# A helical minibinder against a Roadblock/LAMTOR2 domain protein

How can a small protein cover exposed hydrocarbon when charged groups lie all around it? That is the problem posed by this site on a Roadblock/LAMTOR2 domain-containing protein from Nitrosotalea. The surface is mostly helical, and its methionines and leucine sit among glutamates, an arginine and the lysines of a loop. A partner must reconcile nonpolar packing with the needs of these polar neighbors.

Target sequence: MQIGLKSLQNFESGSHSPEIFEPVCNMILNLDSNIRFVGVMNNKGKLLTASVKKGVRTFITPQDQEMLLMEIALGVRMRKEHDPQLGPVNFTISYGHKMVSMNFPLDDEILCVSAEKKIDLVAIPFLILQLLEAELHKKEVDDKKNLEQEHV

Starting binder sequence: SSDADVEGMSRDELRALYPVLKAKLFKLQMKRAARGSSDDDDEAMDKKIYKEIRAVMKMLFEILDLLE

Backbone model:
């Protein structure tokens, strides 16, 4: 899978920071009015950054959210054991009674999206994939330009 | 703490422990699901199950980090 910050981190020798994800979270939040929450968590379920639609309230306690995010992260890591046979997962969808959740595994992070049930599940997950690929590639190019200017 | 115990293990010991902890997590998740369908009001049991699940997941994260 080419989408991932582990490859960028290993090559660029820098630490990832939450700022790299903030623009992409905001872009995804604005893709569709039915999107309520966009966040990125690390591979242990710790939220690094998030963009939340104005006026949205949480459905669960902070402790229950912590447990849910850890379960998602562990599930993503366990599924990678089957990548040699099945290929990596591009996204998963949980269609719930109250809302829809979409999770997009990256190399060492997971992008999590929460949305209203009427969201277009035929189009929106694939638009998010395209945006992730474009934005992460764009950031890689910009970081290389900045390093070259500092050394010249 | 479970972090200290896992960090001292060999790779063979980690590989042996990993499936054991996955099975334990599965059992705890089934126990949590059965509690959700129960009408009894046993908050102490629910908190105990929650803590056990969280602890097992943290150990699994540590094992995965060490085996990478």
């Amino acid at each position: 899978m080419q989408i991932g910050l582990k490859s960028l981190q290993n090559f660029e020798s820098g630490s990832h920071s939450p700022e790299i994800f903030e623009p992409v979270c905001n872009m995804i939040l604005n893709l569709d009015s039915n999107i309520r929450f966009v966040g990125v968590m690390n591979n242990k379920g710790k939220l690094l950054t998030a963009s939340v639609k104005k006026g949205v309230r949480t459905f669960i306690t902070p402790q229950d959210q912590e447990m849910l995010l850890m379960e998602i992260a562990l599930g993503v890591r366990m599924r990678k054991e089957h990548d040699p046979q099945l290929g990596p997962v591009n996204f998963t969808i949980s269609y719930g009674h109250k809302m829809v959740s979409m999770n997009f595994p990256l190399d060492d992070e997971i992008l999590c999206v929460s949305a209203e049930k009427k969201i277009d599940l035929v189009a929106i997950p694939f638009l998010i994939l395209q945006l992730l690929e474009a934005e992460l590639h764009k950031k890689e190019v910009d970081d290389k330009k900045n390093l070259e200017q500092e050394h010249v | 703490s479970s972090d200290a115990d896992v960090e001292g293990m060999s790779r063979d010991e980690l590989r042996a422990l990993y499936p054991v902890l996955k099975a334990k997590l599965f059992k705890l998740q089934m126990k949590r699901a059965a509690r959700g369908s129960s009408d009894d009001d046993d908050e102490a049991m629910d908190k105990k199950i929650y803590k056990e699940i969280r602890a097992v997941m943290k150990m699994l994260f540590e094992i995965l980090d060490l085996l990478e």

The binder meets the site with two helices. Each candidate is made from, and compared with, the best design so far, called the baseline. All structures and all changes in binding described here are computed, not measured.

## Asp65Met

Asp65, on the binder's second helix, forms salt bridges with the target's Lys44 and Arg77. Asp65Met is expected to lower affinity sharply, and the starting design remains the baseline. The candidate yields no reliable bound structure. A neutral methionine cannot pair with either cation, which probably explains the loss.

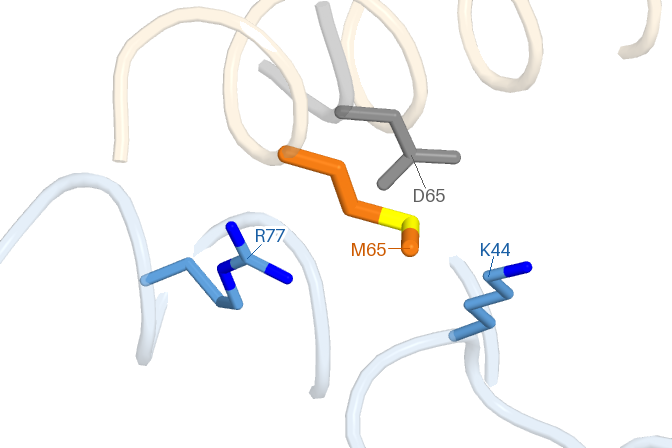
Asp65Met beside the target's Lys44 and Arg77, with the old side chain in gray, the new one in orange and target residues in blue. Only one of the repeated predictions is pictured each time, with dashes for its possible hydrogen bonds; the text goes by what most predictions agree on, which may be fewer bonds.

## Lys47Gln/Lys58Leu

On the binder's second helix, Lys47 has no lasting contact and Lys58 lies against the target's Met70. The predicted effect of Lys47Gln/Lys58Leu is favorable, and both mutations enter the baseline.

Gln47 hydrogen-bonds to the target's Gln63, Leu58 keeps the Met70 contact, and the binder's Tyr50 gains a hydrogen bond to target Glu66. Leucine plausibly suits a methionine neighbor better than lysine does, but either mutation could supply the gain.

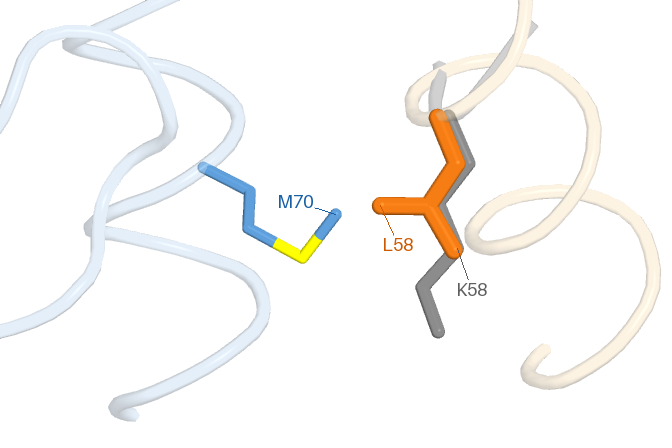
Lys58Leu beside the target's Met70.

## Leu58Ile/Phe61His

The binder's Leu58 touches target Met70, while Phe61, a turn further along, contacts the target's Lys44, Met70, Ala73, Leu74 and Arg77. Leu58Ile/Phe61His greatly impairs modelled binding and is set aside.

Ile58 still reaches Met70. His61 loses that contact and hydrogen-bonds to Arg77 instead of resting on it. The smaller, more polar ring may cover this patch poorly, although isoleucine could share the blame.

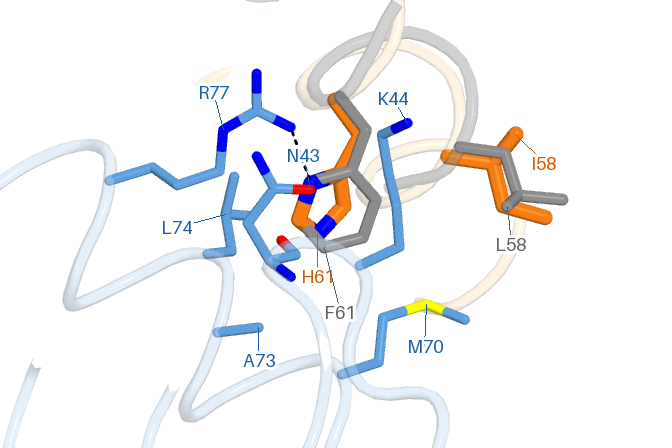
Phe61His and Leu58Ile with the target's Lys44, Met70, Ala73, Leu74 and Arg77.

## Arg54Tyr

Arg54, on the binder's second helix, pairs with the target's Glu66 and leans on Met70. With Arg54Tyr, predicted binding goes up, and the tyrosine joins the baseline.

Tyr54 hydrogen-bonds to Glu66 and packs against both Glu66 and Met70. The binder's Tyr50 shifts its hydrogen bond from Glu66 back to its original partner, the backbone of target Gln63. Tyrosine seems to fit this boundary because it offers a ring to the hydrocarbon and a hydroxyl to the carboxylate.

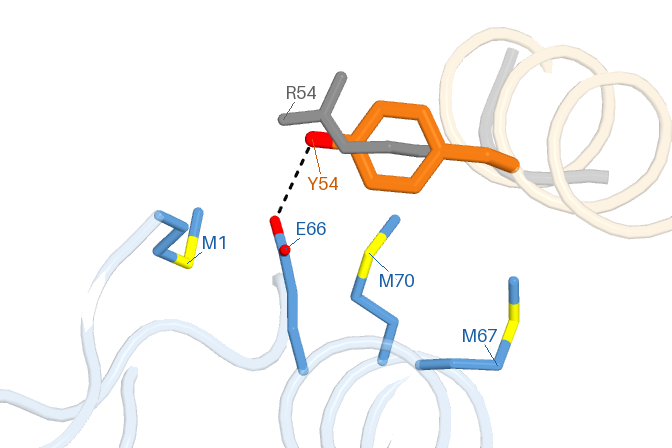
Arg54Tyr with the target's Glu66, Met67 and Met70.

## Leu58Phe/Phe61Glu

The binder's Leu58 and Phe61 both touch target Met70, and Phe61 spans the patch from Lys44 to Arg77. The computed verdict on Leu58Phe/Phe61Glu is a much weaker binder, so the baseline stands.

Phe58 only grazes Met70, and Glu61 retains just Lys44 and Met70. The binder's Tyr18 also loses hold of target Glu81. Despite the nearby cations, a carboxylate appears to be a poor substitute for the ring, though its effect is mixed with that of Phe58.

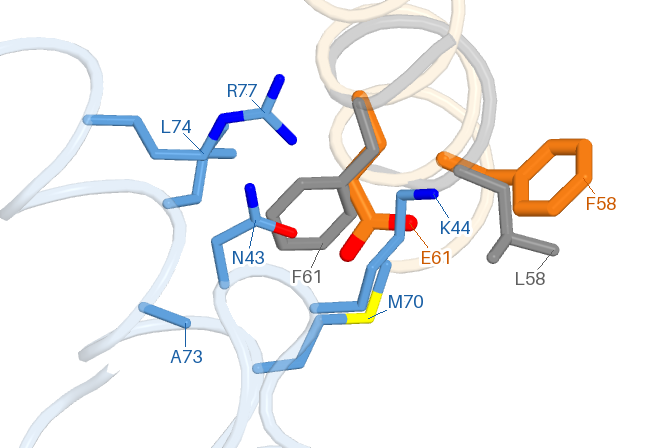
Phe61Glu and Leu58Phe with the target's Lys44, Met70, Ala73, Leu74 and Arg77.

## Tyr50Phe

The binder's Tyr50 rests on the target's Gln63 and Met67 and hydrogen-bonds to the Gln63 backbone. Tyr50Phe is expected to lower affinity and is not kept.

Phe50 preserves the packing but cannot make the hydrogen bond. A second bond, which the baseline makes between binder Gln29 and target Glu71, also disappears. Since only a hydroxyl is removed, that group probably helps hold the helix in position.

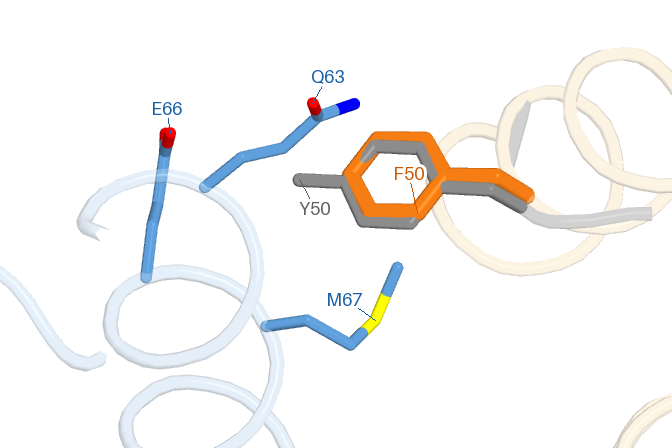
Tyr50Phe with the target's Gln63, Glu66 and Met67.

## Tyr18Arg/Leu58Tyr

Tyr18, on the binder's first helix, both packs against and hydrogen-bonds to target Glu81, while binder Leu58 meets Met70. For Tyr18Arg/Leu58Tyr the prediction is strongly unfavorable, leaving the baseline unchanged.

Arg18 forms a salt bridge with Glu81, but the binder's Lys22 loses its own. Tyr58 still touches Met70. Some new packing appears elsewhere, while binder Tyr50 loses its backbone hydrogen bond. The arginine may merely displace an existing charge pair, but the two mutations cannot be separated.

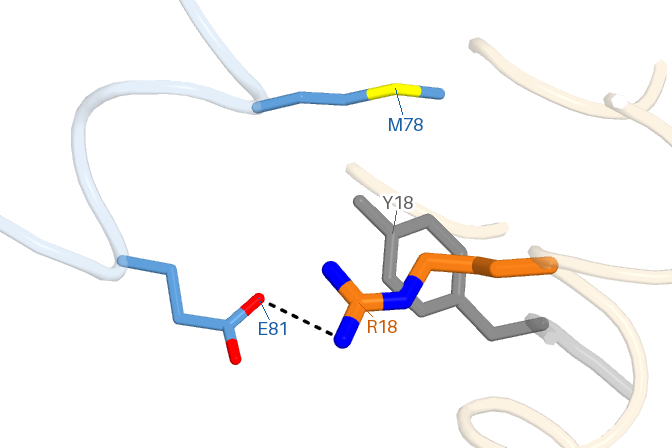
Tyr18Arg with the target's Met78 and Glu81.

## Phe61Glu/Leu64Trp

The binder's Phe61 covers the patch around target Ala73 and Leu74, and it shares Arg77 with binder Leu64. Phe61Glu/Leu64Trp severely impairs predicted binding and is dropped. No dependable bound arrangement emerges. Charge at position 61 is again a suspect, and the bulky tryptophan may add crowding.

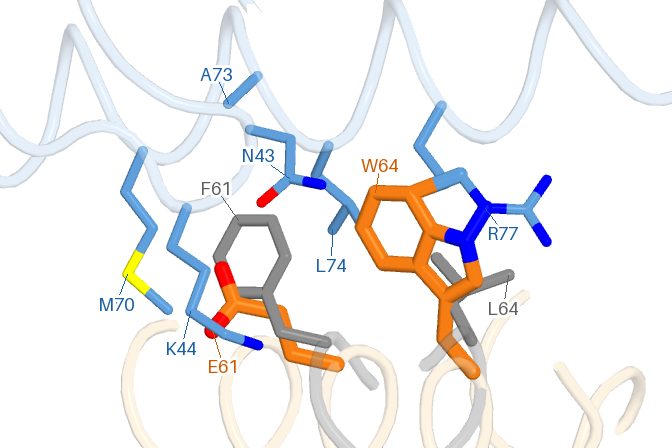
Phe61Glu and Leu64Trp with the target's Lys44, Ala73, Leu74 and Arg77.

## Leu60Ala/Phe61Tyr

The binder's Leu60 lies against target Leu74, one of the residues beneath Phe61. With Leu60Ala/Phe61Tyr, computed binding goes down, and neither mutation is retained.

Ala60 still touches Leu74. Tyr61 hydrogen-bonds to the target backbone at Met70 and Leu74 but no longer packs on Met70 or Ala73, and binder Tyr18 loses its packing against Glu81. The new bonds may not repay burial of a hydroxyl, and alanine offers less nonpolar surface.

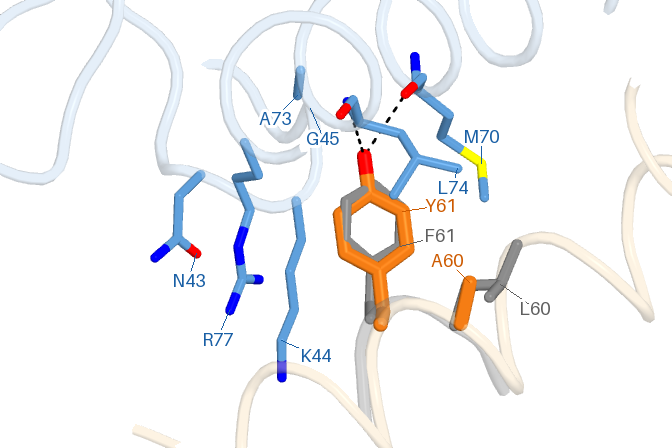
Phe61Tyr and Leu60Ala with the target's Lys44, Met70, Ala73, Leu74 and Arg77.

## Lys22Arg/Arg32Ser

On the binder's first helix, Lys22 touches target Met78 and pairs with Glu81, while Arg32 pairs with Glu71. The predicted verdict on Lys22Arg/Arg32Ser is a greatly impaired binder, and the baseline holds.

Arg22 reproduces the lysine's contacts, whereas Ser32 makes no stable contact. The missing Glu71 salt bridge is the visible loss, though a cost from Arg22 cannot be excluded.

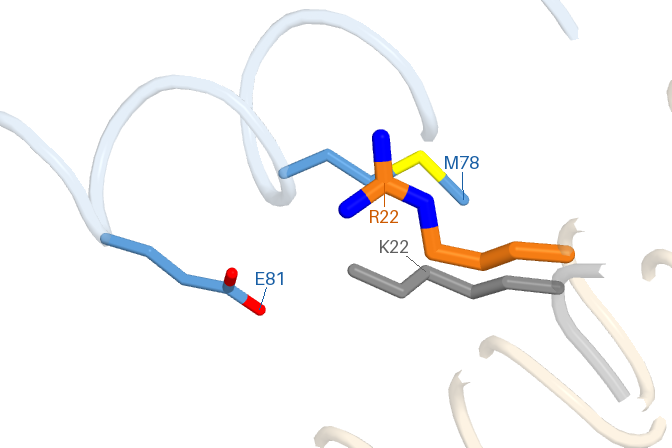
Lys22Arg with the target's Met78 and Glu81.

## Arg32Glu/Phe61Gln

Here the binder gives up Arg32, the partner of target Glu71, and Phe61, the ring over Ala73 and Leu74. Arg32Glu/Phe61Gln is expected to lower affinity steeply and is discarded.

Glu32 finds no partner, Gln61 touches only target Lys44, and binder Tyr50 stops packing against Gln63. Repulsion from Glu71 and an uncovered nonpolar patch are both plausible causes.

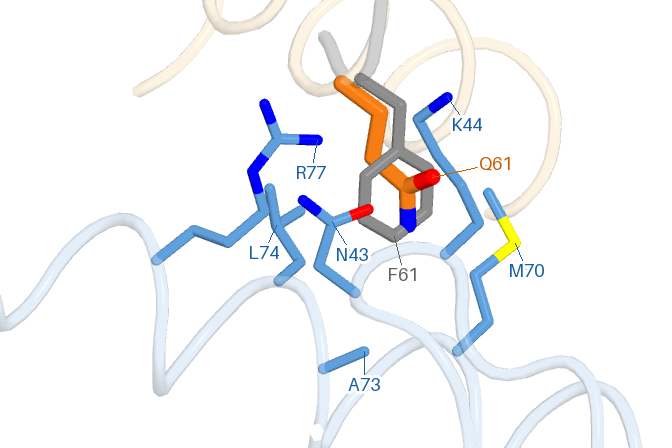
Phe61Gln with the target's Lys44, Met70, Ala73, Leu74 and Arg77.

## Arg32Ser/Tyr50Met

The binder's Arg32 pairs with target Glu71, and its Tyr50 engages Gln63 and Met67. The modelled effect of Arg32Ser/Tyr50Met is unfavorable, so the baseline stays.

Ser32 again lacks a partner, Met50 keeps only Met67, and binder Gln29 loses its bond to Glu71. Lost polar contacts probably account for the decline. It is milder than with Lys22Arg/Arg32Ser, which cautions against blaming that earlier result on serine alone.

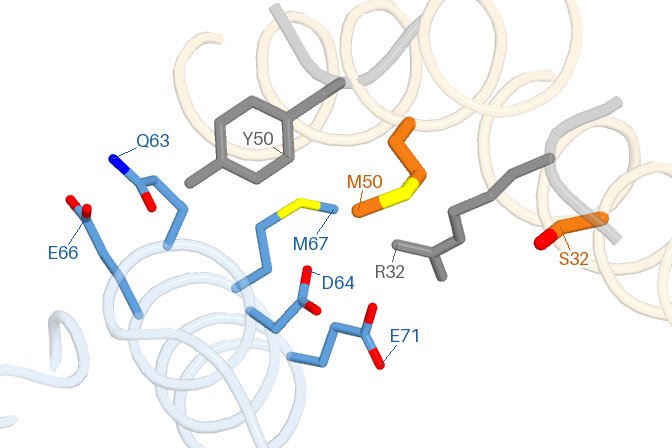
Tyr50Met and Arg32Ser with the target's Gln63, Met67 and Glu71.

## Lys22Pro/Phe61Tyr

The binder's Lys22 contacts target Met78 and Glu81, and Phe61 sits between Lys44 and Arg77. Lys22Pro/Phe61Tyr markedly impairs predicted binding and goes no further.

Pro22 keeps only Met78. The binder's Arg15 takes up a salt bridge with Glu81, and Tyr18 loses its hydrogen bond there while gaining contact with Met78. Tyr61 again bonds to the target backbone and stops packing on Met70. Proline may distort the first helix, adding to any cost of the tyrosine.

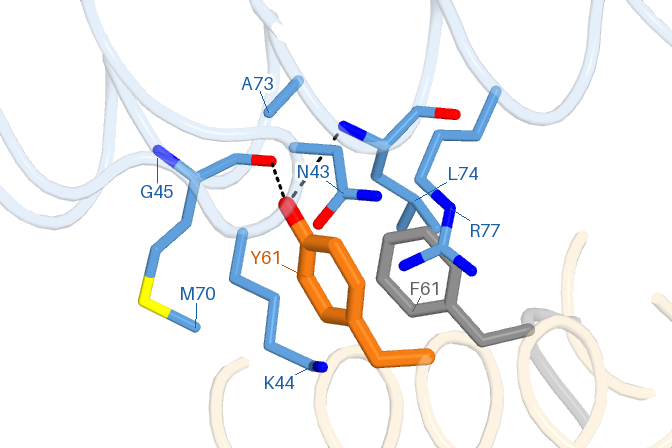
Phe61Tyr with the target's Lys44, Met70, Ala73, Leu74 and Arg77.

## Tyr50Phe/Leu60Ala

The binder's Tyr50 holds the target's Gln63 and Met67, and Leu60 meets Leu74. With Tyr50Phe/Leu60Ala, predicted binding falls a long way, and the baseline is retained. The complex cannot be modelled with confidence. Because Tyr50Phe alone is less damaging, the bulk of Leu60 probably contributes, at least once the hydroxyl is gone.

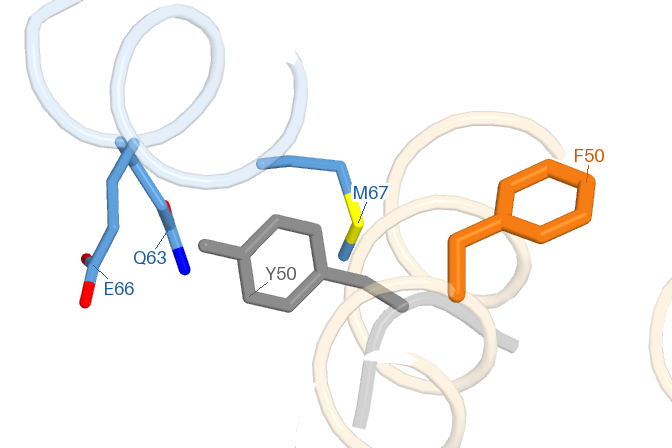
Tyr50Phe, with the variant laid onto the earlier design's pose, beside the target's Gln63, Glu66 and Met67.

## Lys51Asp/Met57Ile

On the binder's second helix, Lys51 has no persistent contact, while Met57 touches the target's Met67, Met70, Glu71 and Leu74. The computed verdict on Lys51Asp/Met57Ile is an improved binder, and both mutations pass into the baseline.

Asp51 also stays clear of the target, and Ile57 touches only Met70 and Leu74, so the contacts do not explain the gain. The less flexible isoleucine may fit more neatly, or the charge reversal may act indirectly.

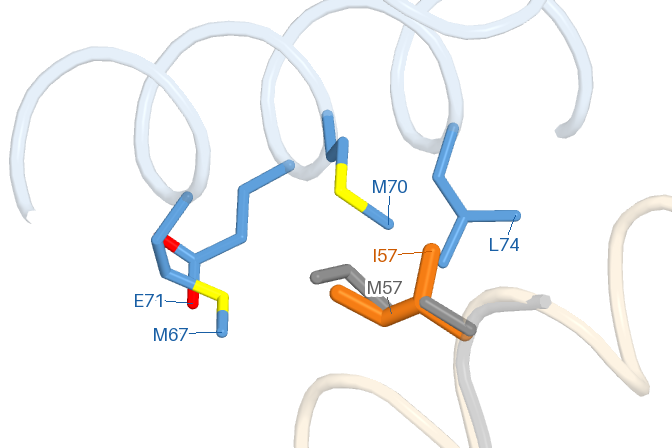
Met57Ile with the target's Met67, Met70, Glu71 and Leu74.

## Met59Thr

Met59, on the binder's second helix, makes no regular contact with the target. Met59Thr is expected to leave affinity about the same and is not adopted. Thr59 is likewise uninvolved, consistent with a position outside the interface.

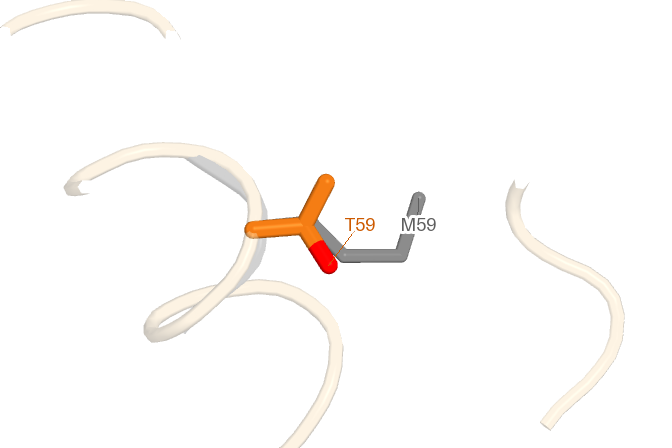
Met59Thr, with no target residue close enough to be drawn.

## Gln29Tyr/Asp65Tyr

The binder's Gln29 hydrogen-bonds to target Glu71, and Asp65 bridges Lys44 and Arg77. The prediction for Gln29Tyr/Asp65Tyr is highly unfavorable, and the baseline is unchanged.

Tyr29 merely packs against Glu71. Tyr65 lies against the target's Asn43, Lys44 and Arg77 and bonds to the Asn43 backbone, while binder Phe61 loses Met70 and Arg77. Read alongside Asp65Met, this suggests that neutral bulk cannot replace the carboxylate, although Tyr29 may also cost something.

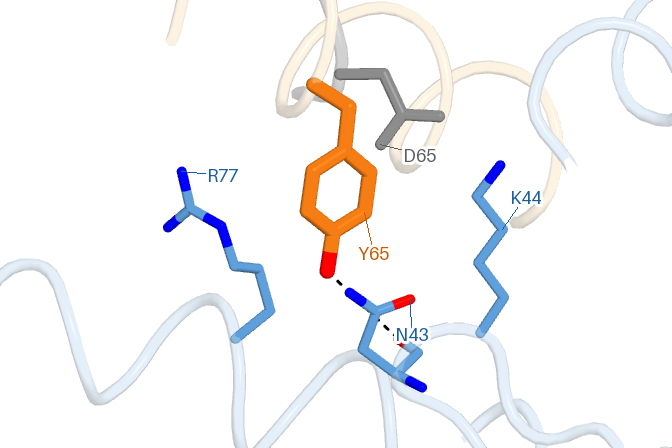
Asp65Tyr, with the old binder laid onto the new pose, beside the target's Asn43, Lys44 and Arg77.

## Ile53His/Glu68Ala

The binder's Ile53 rests on target Met67, and Glu68, just past the second helix, pairs with Arg77. Ile53His/Glu68Ala impairs modelled binding and is not carried forward.

His53 keeps Met67 and adds packing and a hydrogen bond with target Glu71, while Ala68 loses contact. The binder's Gln29 and Gln47 lose their bonds to Glu71 and Gln63. Histidine may compete with Gln29, and the missing salt bridge could matter as well.

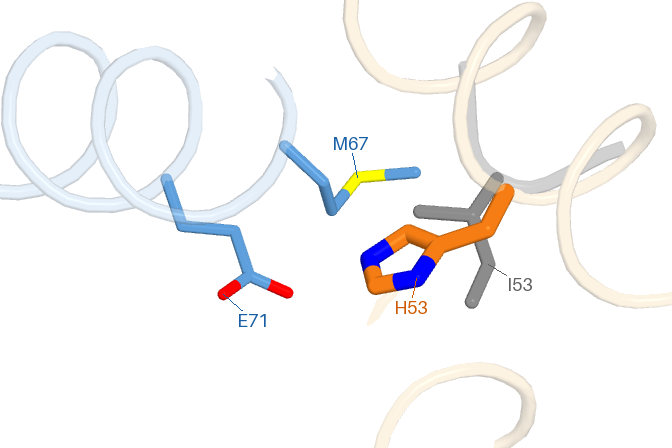
Ile53His with the target's Met67 and Glu71.

## What this target wants from a binder

The best design carries Lys47Gln/Lys51Asp/Arg54Tyr/Met57Ile/Lys58Leu. It is predicted to bind far better than the starting design, with a confidently modelled interface. Of its mutations, only Arg54Tyr is tested alone.

Final binder sequence: SSDADVEGMSRDELRALYPVLKAKLFKLQMKRAARGSSDDDDEAMDQKIYDEIYAVILMLFEILDLLE

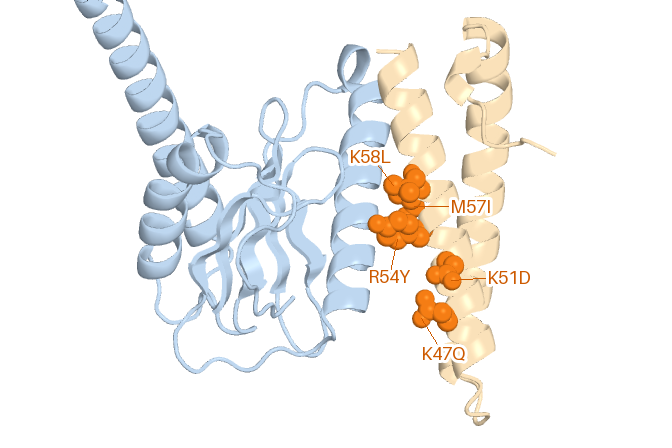
The whole final complex, with the target in pale blue, the binder in pale orange and side chains that differ from the start as orange spheres.

The predictions favor a nonpolar face on the binder's second helix, with Ile53, Ile57, Leu58, Leu60 and Phe61 covering the target's Met67, Met70, Ala73 and Leu74, and Leu64 against Arg77. Every candidate that replaces Phe61 fares worse, though each also carries another mutation. At binder positions 50 and 54, tyrosine is favored, combining packing with hydrogen bonds to the target's Gln63 backbone and Glu66.

Around this face, the predictions favor complementary polar groups. A carboxylate at binder position 65 serves the target's Lys44 and Arg77, supported by Glu68. The binder's Arg32 and Gln29 meet target Glu71, Gln47 meets Gln63, and Tyr18 and Lys22 cover Glu81 and Met78.

The models argue against neutralizing position 65 or removing the hydroxyl at 50. Less directly, they discourage polar groups at 61, a smaller side chain at 60, loss of the cation at 32 and proline in the first helix. A new hydrogen bond or salt bridge is no guarantee of better predicted binding, particularly when it displaces existing contacts.